Side-chain replacements in a nanobody directed at a bacterial phosphoribosyltransferase family protein

The starting design was a nanobody that sat against β-strands of its target, a bacterial phosphoribosyltransferase family protein, mainly through CDR2 and CDR3. All structures and outcomes described here were computed rather than measured.

Starting design: EVQLVESGGGVVQPGGSLRLSCAASGFPLSSYFMYWYRQAAGIERELIASILFLGITKYVDSVKGRFTISRDNSENTMYLQMNSLRAEDTGLYYCASGKIKIGRIMPIVPDYWGQGTLVTVSS

Target: MYLNGVEPGDRVVIVDDLISTGGTLIGLVEAVRRAGAHVEQIVCVAEKADYAGVERVRDATGLDVTTLVRVSVAGDMSRVLDVNY

The two are predicted to dock like this:
Amino acid sequence: MYLNGVEPGDRVVIVDDLISTGGTLIGLVEAVRRAGAHVEQIVCVAEKADYAGVERVRDATGLDVTTLVRVSVAGDMSRVLDVNY
Amino acid sequence: EVQLVESGGGVVQPGGSLRLSCAASGFPLSSYFMYWYRQAAGIERELIASILFLGITKYVDSVKGRFTISRDNSENTMYLQMNSLRAEDTGLYYCASGKIKIGRIMPIVPDYWGQGTLVTVSS
């Protein structure tokens, strides 16, 4: 079974810890759609704002990504840019 | 144990309004995806509104702009405000809930159902 628990006609929520470039999420959305299902919502706990992943996911899939925390990474340091509850 | 109890159904004229309530017991609503389904006679239940992750609401096209789903966590109660009702809205309305299971892909599948409350829109 390629996507366990996802059947044609299903509606799903995707949740991930972190979005950076968005490539992983784009791949997941494509896999869900190939299974005949619909993605209703995408939520990530953190967004690495430097990588514009939210925009890339929107451009590629038409879906918004909701994030709770936006961070910027400079070297080994992280900085919180925004908190969204 | 876990219970969902709907109320507020009734008979209303086209163009009218009703407010449905879904009182939950045995679990906090804040930890669950919440749904309203409706079922016309002889037809499968149809998901019409949901409260998903972070309180994001979703609606099917046939009810967008007319129905509003909401929740009051202090009363552990979900609501469906139904405005501009039409004859096609007649049916049995169910609230439903699904526990939020941590995972990358979380199907929207109800674990618990109410018994339903009847809404009749008749001229």

Numbering is sequential along each chain, not by an antibody scheme. In the binder's CDR3, R104, M106 and I108 made backbone hydrogen bonds with target V15, V13 and R11, respectively, much like an added strand. In CDR2, L52, F53, L54 and I56 covered a patch that included target Q41, V43 and L68, while K58 reached target E40. Each design was compared with the best so far, called the reference.

1. Replacing K with L at position 58 and R with M at position 104 was expected to hurt. Binder K58 had hydrogen-bonded to the backbone of target E40, and R104 had formed a salt bridge with target D16 while resting against target L28. Neither new side chain could supply those polar interactions, a possible cause, although the binder could not be placed reliably.

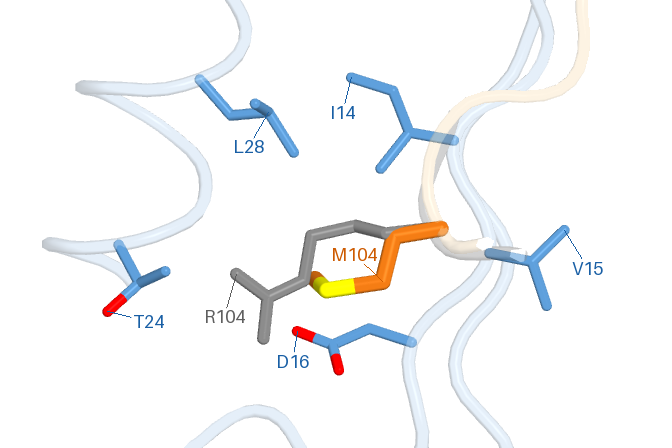
R to M at position 104 near target V15, D16 and L28, with the old side chain gray, the new one orange and target residues blue. Each close-up shows one of several predicted models, with close polar atoms joined by dashes; some don't hold up in repeat predictions, and the text doesn't count them.

2. The replacements I to V at position 56, P to T at position 107 and V to K at position 109 ranked far higher, and this design became the reference. Binder P107 had only grazed target G5, R11 and V12, whereas T107 packed against D10 in a target loop. V56 kept the contact with target Q41, position 109 still had no steady partner, and I108 lost its packing on target V12. Threonine may suit an extended backbone better than proline, but its contribution was not isolated.

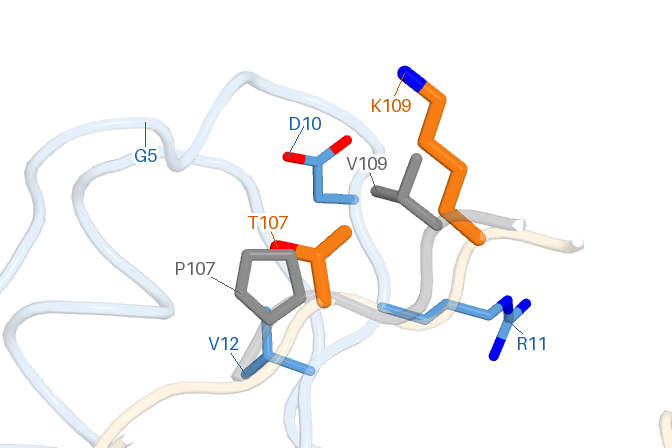
P to T at position 107 and V to K at position 109, with target G5, D10, R11 and V12.

3. The calculation disfavored F to V at position 53 together with I to V at position 105. Binder F53 had spanned target V13, V15 and V43. Valine kept the backbone hydrogen bond to target Q41 but packed only on V43, while V105 still met target V12 and L28. Poorer coverage of the hydrophobic strand surface may have outweighed gains elsewhere, including a salt bridge from binder K109 to target D10.

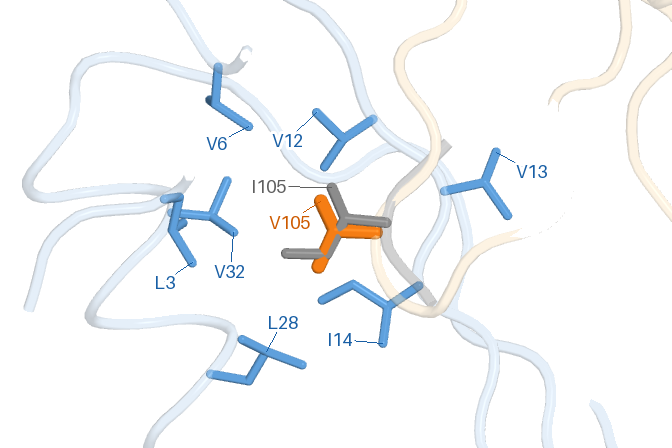
I to V at position 105, with target V12, I14 and L28.

4. K to I at position 58 and R to Y at position 104 were predicted to destabilize the complex greatly. No dependable binding geometry emerged. As in design 1, the binder gave up the positively charged side chains that had engaged target E40 and D16, which plausibly contributed.

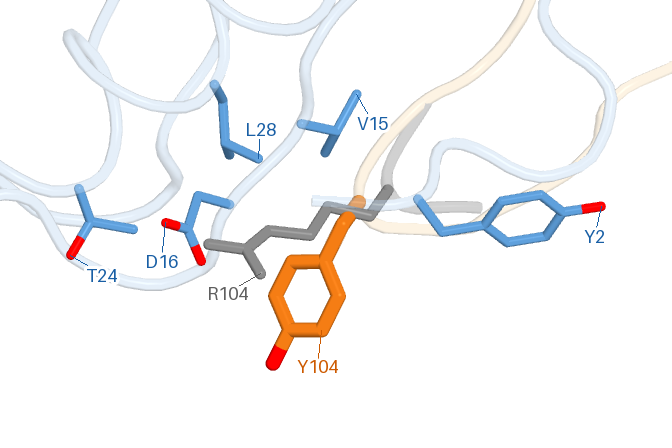
R to Y at position 104, with target V15, D16 and L28.

5. With L to Y at position 54 and M to Y at position 106, the design ranked far lower. Binder L54 had lain against target T66, L68 and Y85, and M106 had paired with the backbone of target V13. Bulkier, more polar rings may have fitted poorly at either site, but the new arrangement was too uncertain to tell.

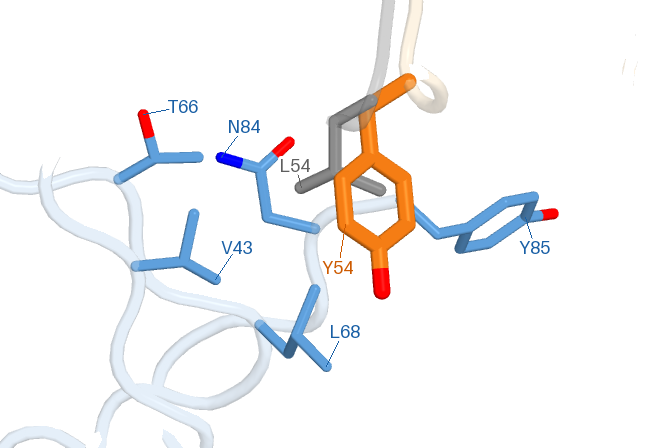
L to Y at position 54, with the variant laid onto the reference pose beside target T66, L68 and Y85.

6. Combining S to D at position 31, L to Y at position 54 and M to Y at position 106 was strongly disfavored. In CDR1, position 31 made no lasting contact before or after. Binder Y54 retained only target L68, while Y106 kept its backbone bond and touched target V15. Despite some new CDR2 packing, binder F33 and F53 lost target V13 and L52 lost target Q41, suggesting that the tyrosines disturbed their neighbors.

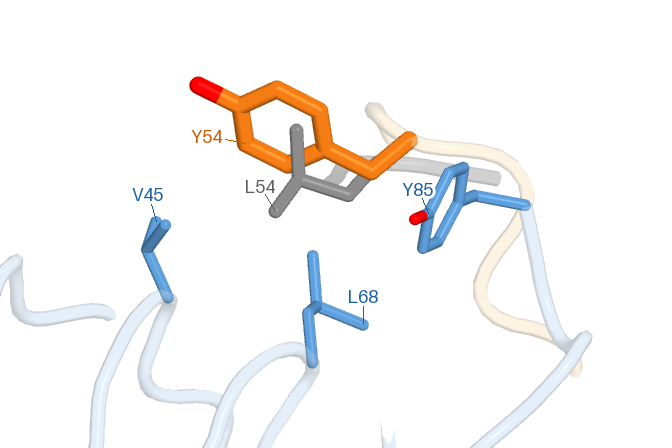
L to Y at position 54, with the old binder laid onto the new pose beside target V45, L68 and Y85.

7. L to Y at position 54, G to E at position 103 and M to Y at position 106 were expected to hurt substantially. Binder Y54 met target L68 and Y85 but not T66, Y106 kept its backbone bond, and E103, like glycine, only brushed target V15. Binder F33, L52 and F53 lost the same contacts as in design 6, and gains such as a salt bridge from K109 to target D10 apparently did not compensate.

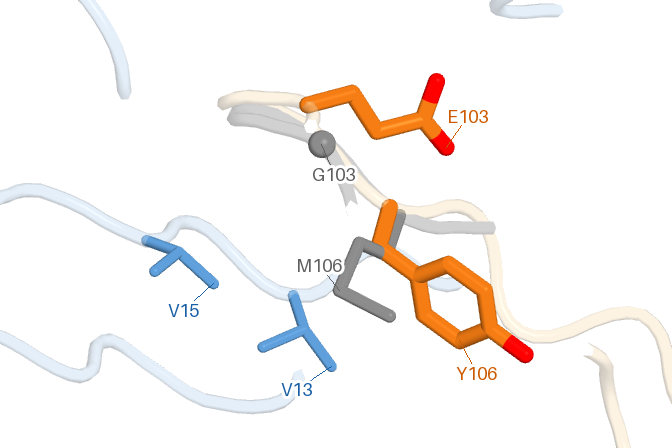
M to Y at position 106 and G to E at position 103, with target V13 and V15.

8. A design carrying I to V at position 105 and M to Y at position 106 ranked far below the reference. The original residues had held target V12 and L28 by packing and target V13 by backbone pairing, respectively; the new contacts could not be assigned. Because binder L54 was unchanged, suspicion fell on Y106, shared with designs 5 to 7.

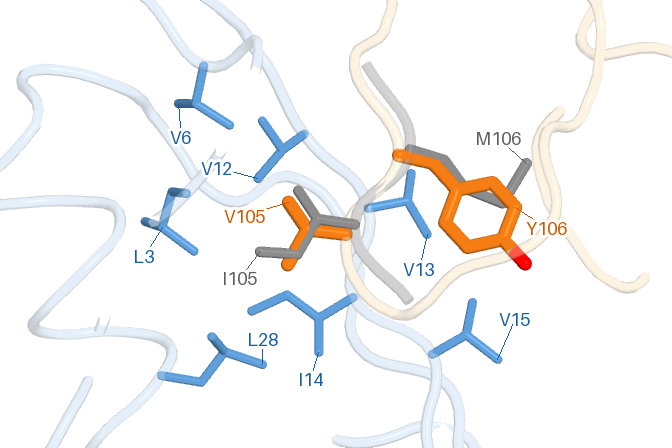
I to V at position 105 and M to Y at position 106, with target V12, V13 and L28.

9. Marked destabilization was predicted for K to R at position 58, R to S at position 104 and I to F at position 105. The binder had no trustworthy placement. Serine could not retain the salt bridge to target D16, and phenylalanine may have crowded the space by target V12 and L28.

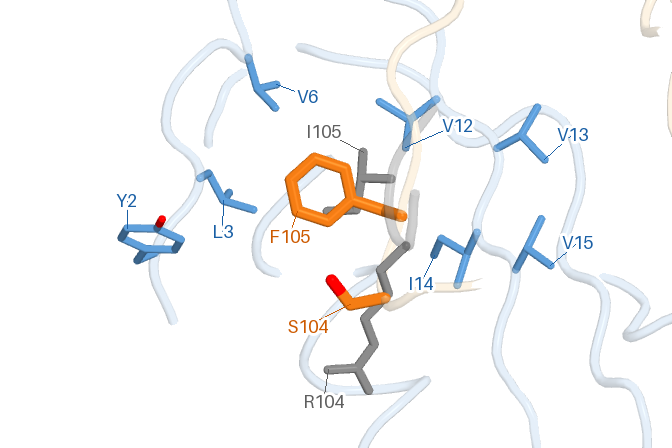
I to F at position 105 and R to S at position 104, with target V12, I14 and V15.

10. K to R at position 58, R to S at position 104 and I to V at position 105 together ranked far lower. Binder R58 preserved the hydrogen bond to target E40, and V105 the packing on target V12 and L28. S104 still paired with the backbone of target V15 but lost arginine's contacts with target D16 and L28. That loss was the likeliest cause, even though binder M106 gained packing on target V15.

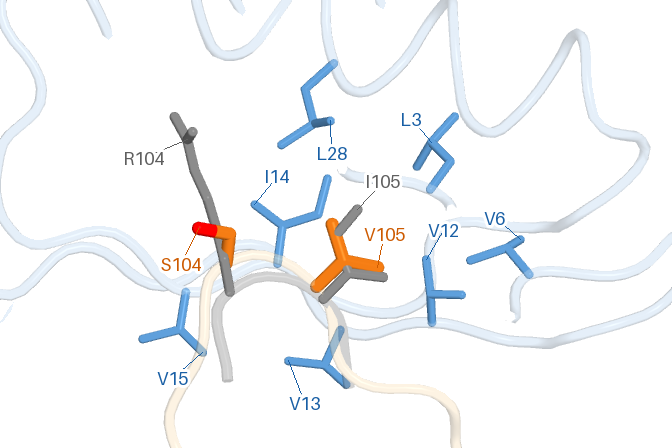
I to V at position 105 and R to S at position 104, with target V12, V15 and L28.

11. The calculation heavily disfavored L to F at position 54, I to V at position 105 and M to Y at position 106. These altered both the CDR2 contact around target L68 and the CDR3 segment along target V12 and V13. With the resulting pose uncertain, contacts offered no explanation, although binder Y106 was again present.

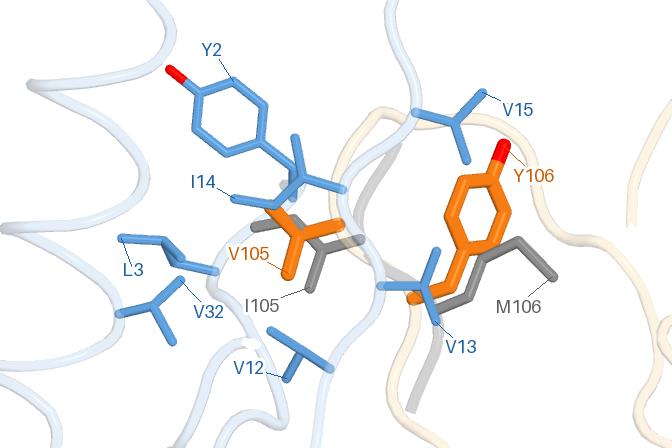
I to V at position 105 and M to Y at position 106, with target V12, V13 and V15.

12. Replacing L with T at position 52 and T with P at position 107 was expected to hurt greatly. Binder L52 had leaned on target Q41 and T107 on target D10, and the variant could not be positioned with confidence. A shorter side chain at 52 or the restored rigidity of proline could have been responsible.

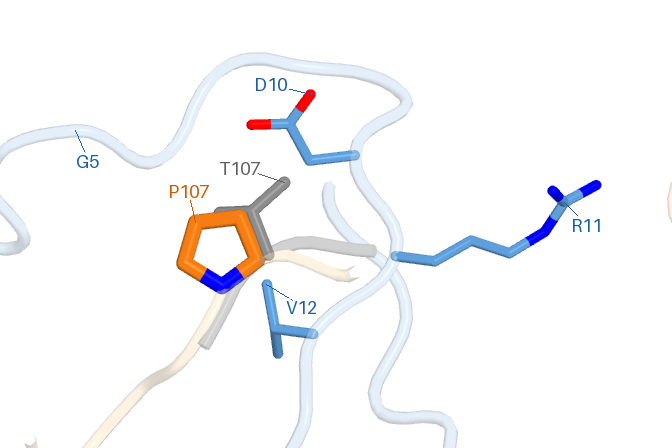
T to P at position 107, with target G5, D10, R11 and V12.

13. M to Y at position 106 with I to V at position 108 was predicted to destabilize the complex severely. Binder I108 had bonded to the backbone of target R11 and packed against target R11, V13 and E40. Trimming it may have added to any difficulty with Y106, but no reliable structure was obtained.

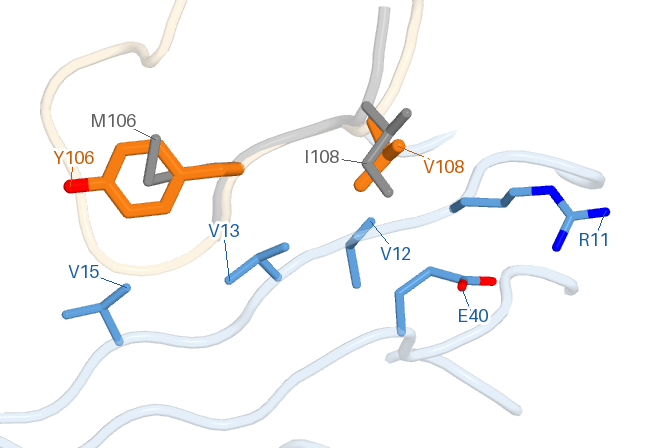
I to V at position 108 and M to Y at position 106, with target R11, V13 and E40.

14. The combination of F to K at position 53, L to W at position 54 and M to A at position 106 ranked much lower. Its placement was unresolved. In the reference geometry, it would have put a charge on target V13, V15 and V43, added bulk by target L68 and removed most of a side chain beside target V13, any of which might be costly.

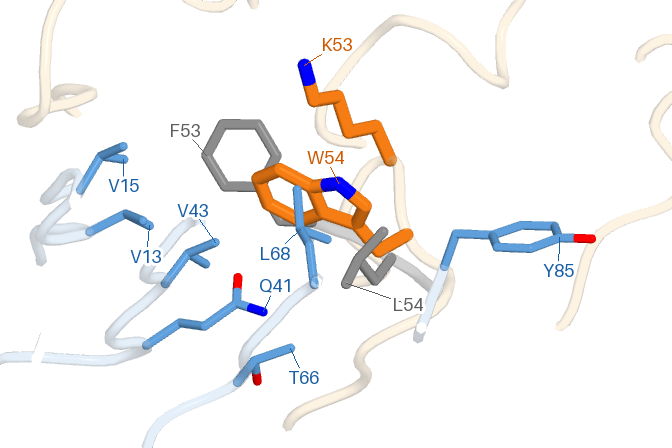
L to W at position 54 and F to K at position 53, with the variant laid onto the reference pose beside target V15, V43 and L68.

15. F to Y at position 53, G to N at position 103 and R to V at position 104 were strongly disfavored. New contacts could not be established. Valine removed the binder's charged partner for target D16, and tyrosine may have brought a hydroxyl onto the target's valine patch. Binder G103 had made little contact to lose.

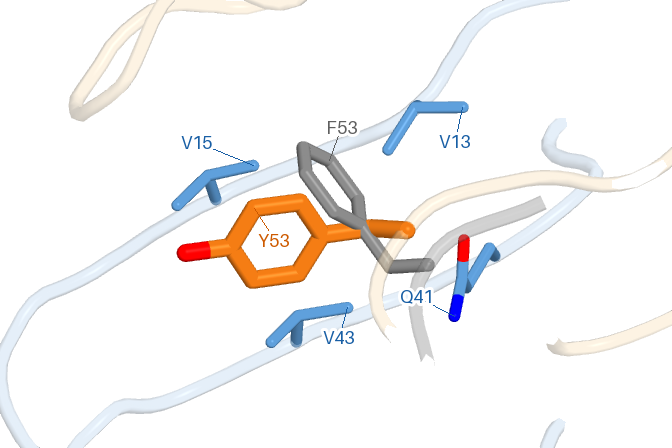
F to Y at position 53, with target V13, V15, Q41 and V43.

16. L to F at position 54 and G to E at position 103 were expected to help, and both were carried forward. Binder F54 kept target T66 and L68 and exchanged target Y85 for the strand residue V43, while E103, like glycine, only skimmed target V15. The ring may have extended the hydrophobic packing beside binder F53, but neither replacement was tested alone. Each had earlier appeared in a much lower-ranking design that also contained Y106.

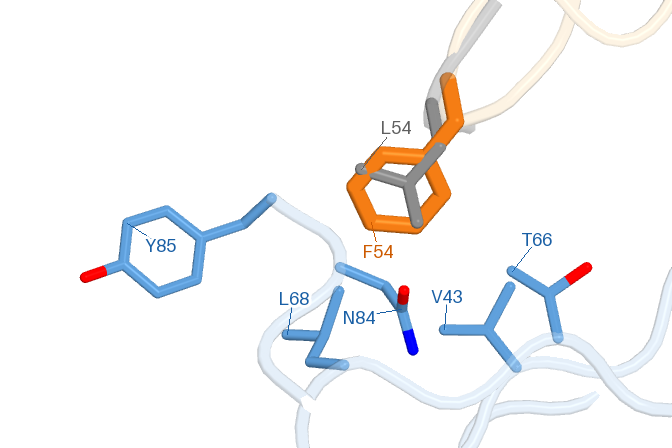
L to F at position 54, with target V43, T66, L68 and Y85.

Design 16 was the best overall, ranking far above the start with a confidently predicted interface. It carried V56, T107 and K109 from design 2, together with F54 and E103.

Final design: EVQLVESGGGVVQPGGSLRLSCAASGFPLSSYFMYWYRQAAGIERELIASILFFGVTKYVDSVKGRFTISRDNSENTMYLQMNSLRAEDTGLYYCASGKIKIERIMTIKPDYWGQGTLVTVSS

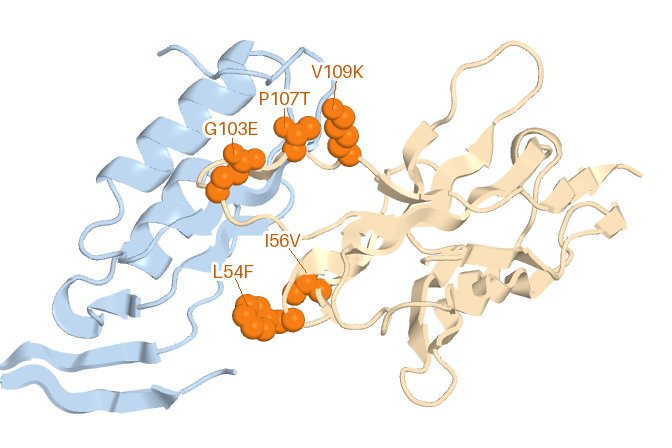
The whole final complex, with the target pale blue, the binder pale orange and side chains that differ from the start as orange spheres.

The predictions favored a binder whose CDR3 backbone paired with target R11, V13 and V15 through positions 108, 106 and 104. Along that stretch, the preferred set was arginine at 104 for target D16 and L28, isoleucine at 105 and 108 for nonpolar packing, flexible methionine at 106, and threonine at 107 beside target D10. In CDR2, they favored nonpolar aromatic rings at 53 and 54 over the target's valines and L68, leucine at 52 against target Q41, and a long hydrogen-bond donor such as lysine at 58 for the backbone of target E40.

Every design that replaced binder R104 or F53, put tyrosine at 54 or 106, or restored proline at 107 ranked lower. These appeared to be the choices to avoid, although replacements always came in groups and each single-position preference remained an inference.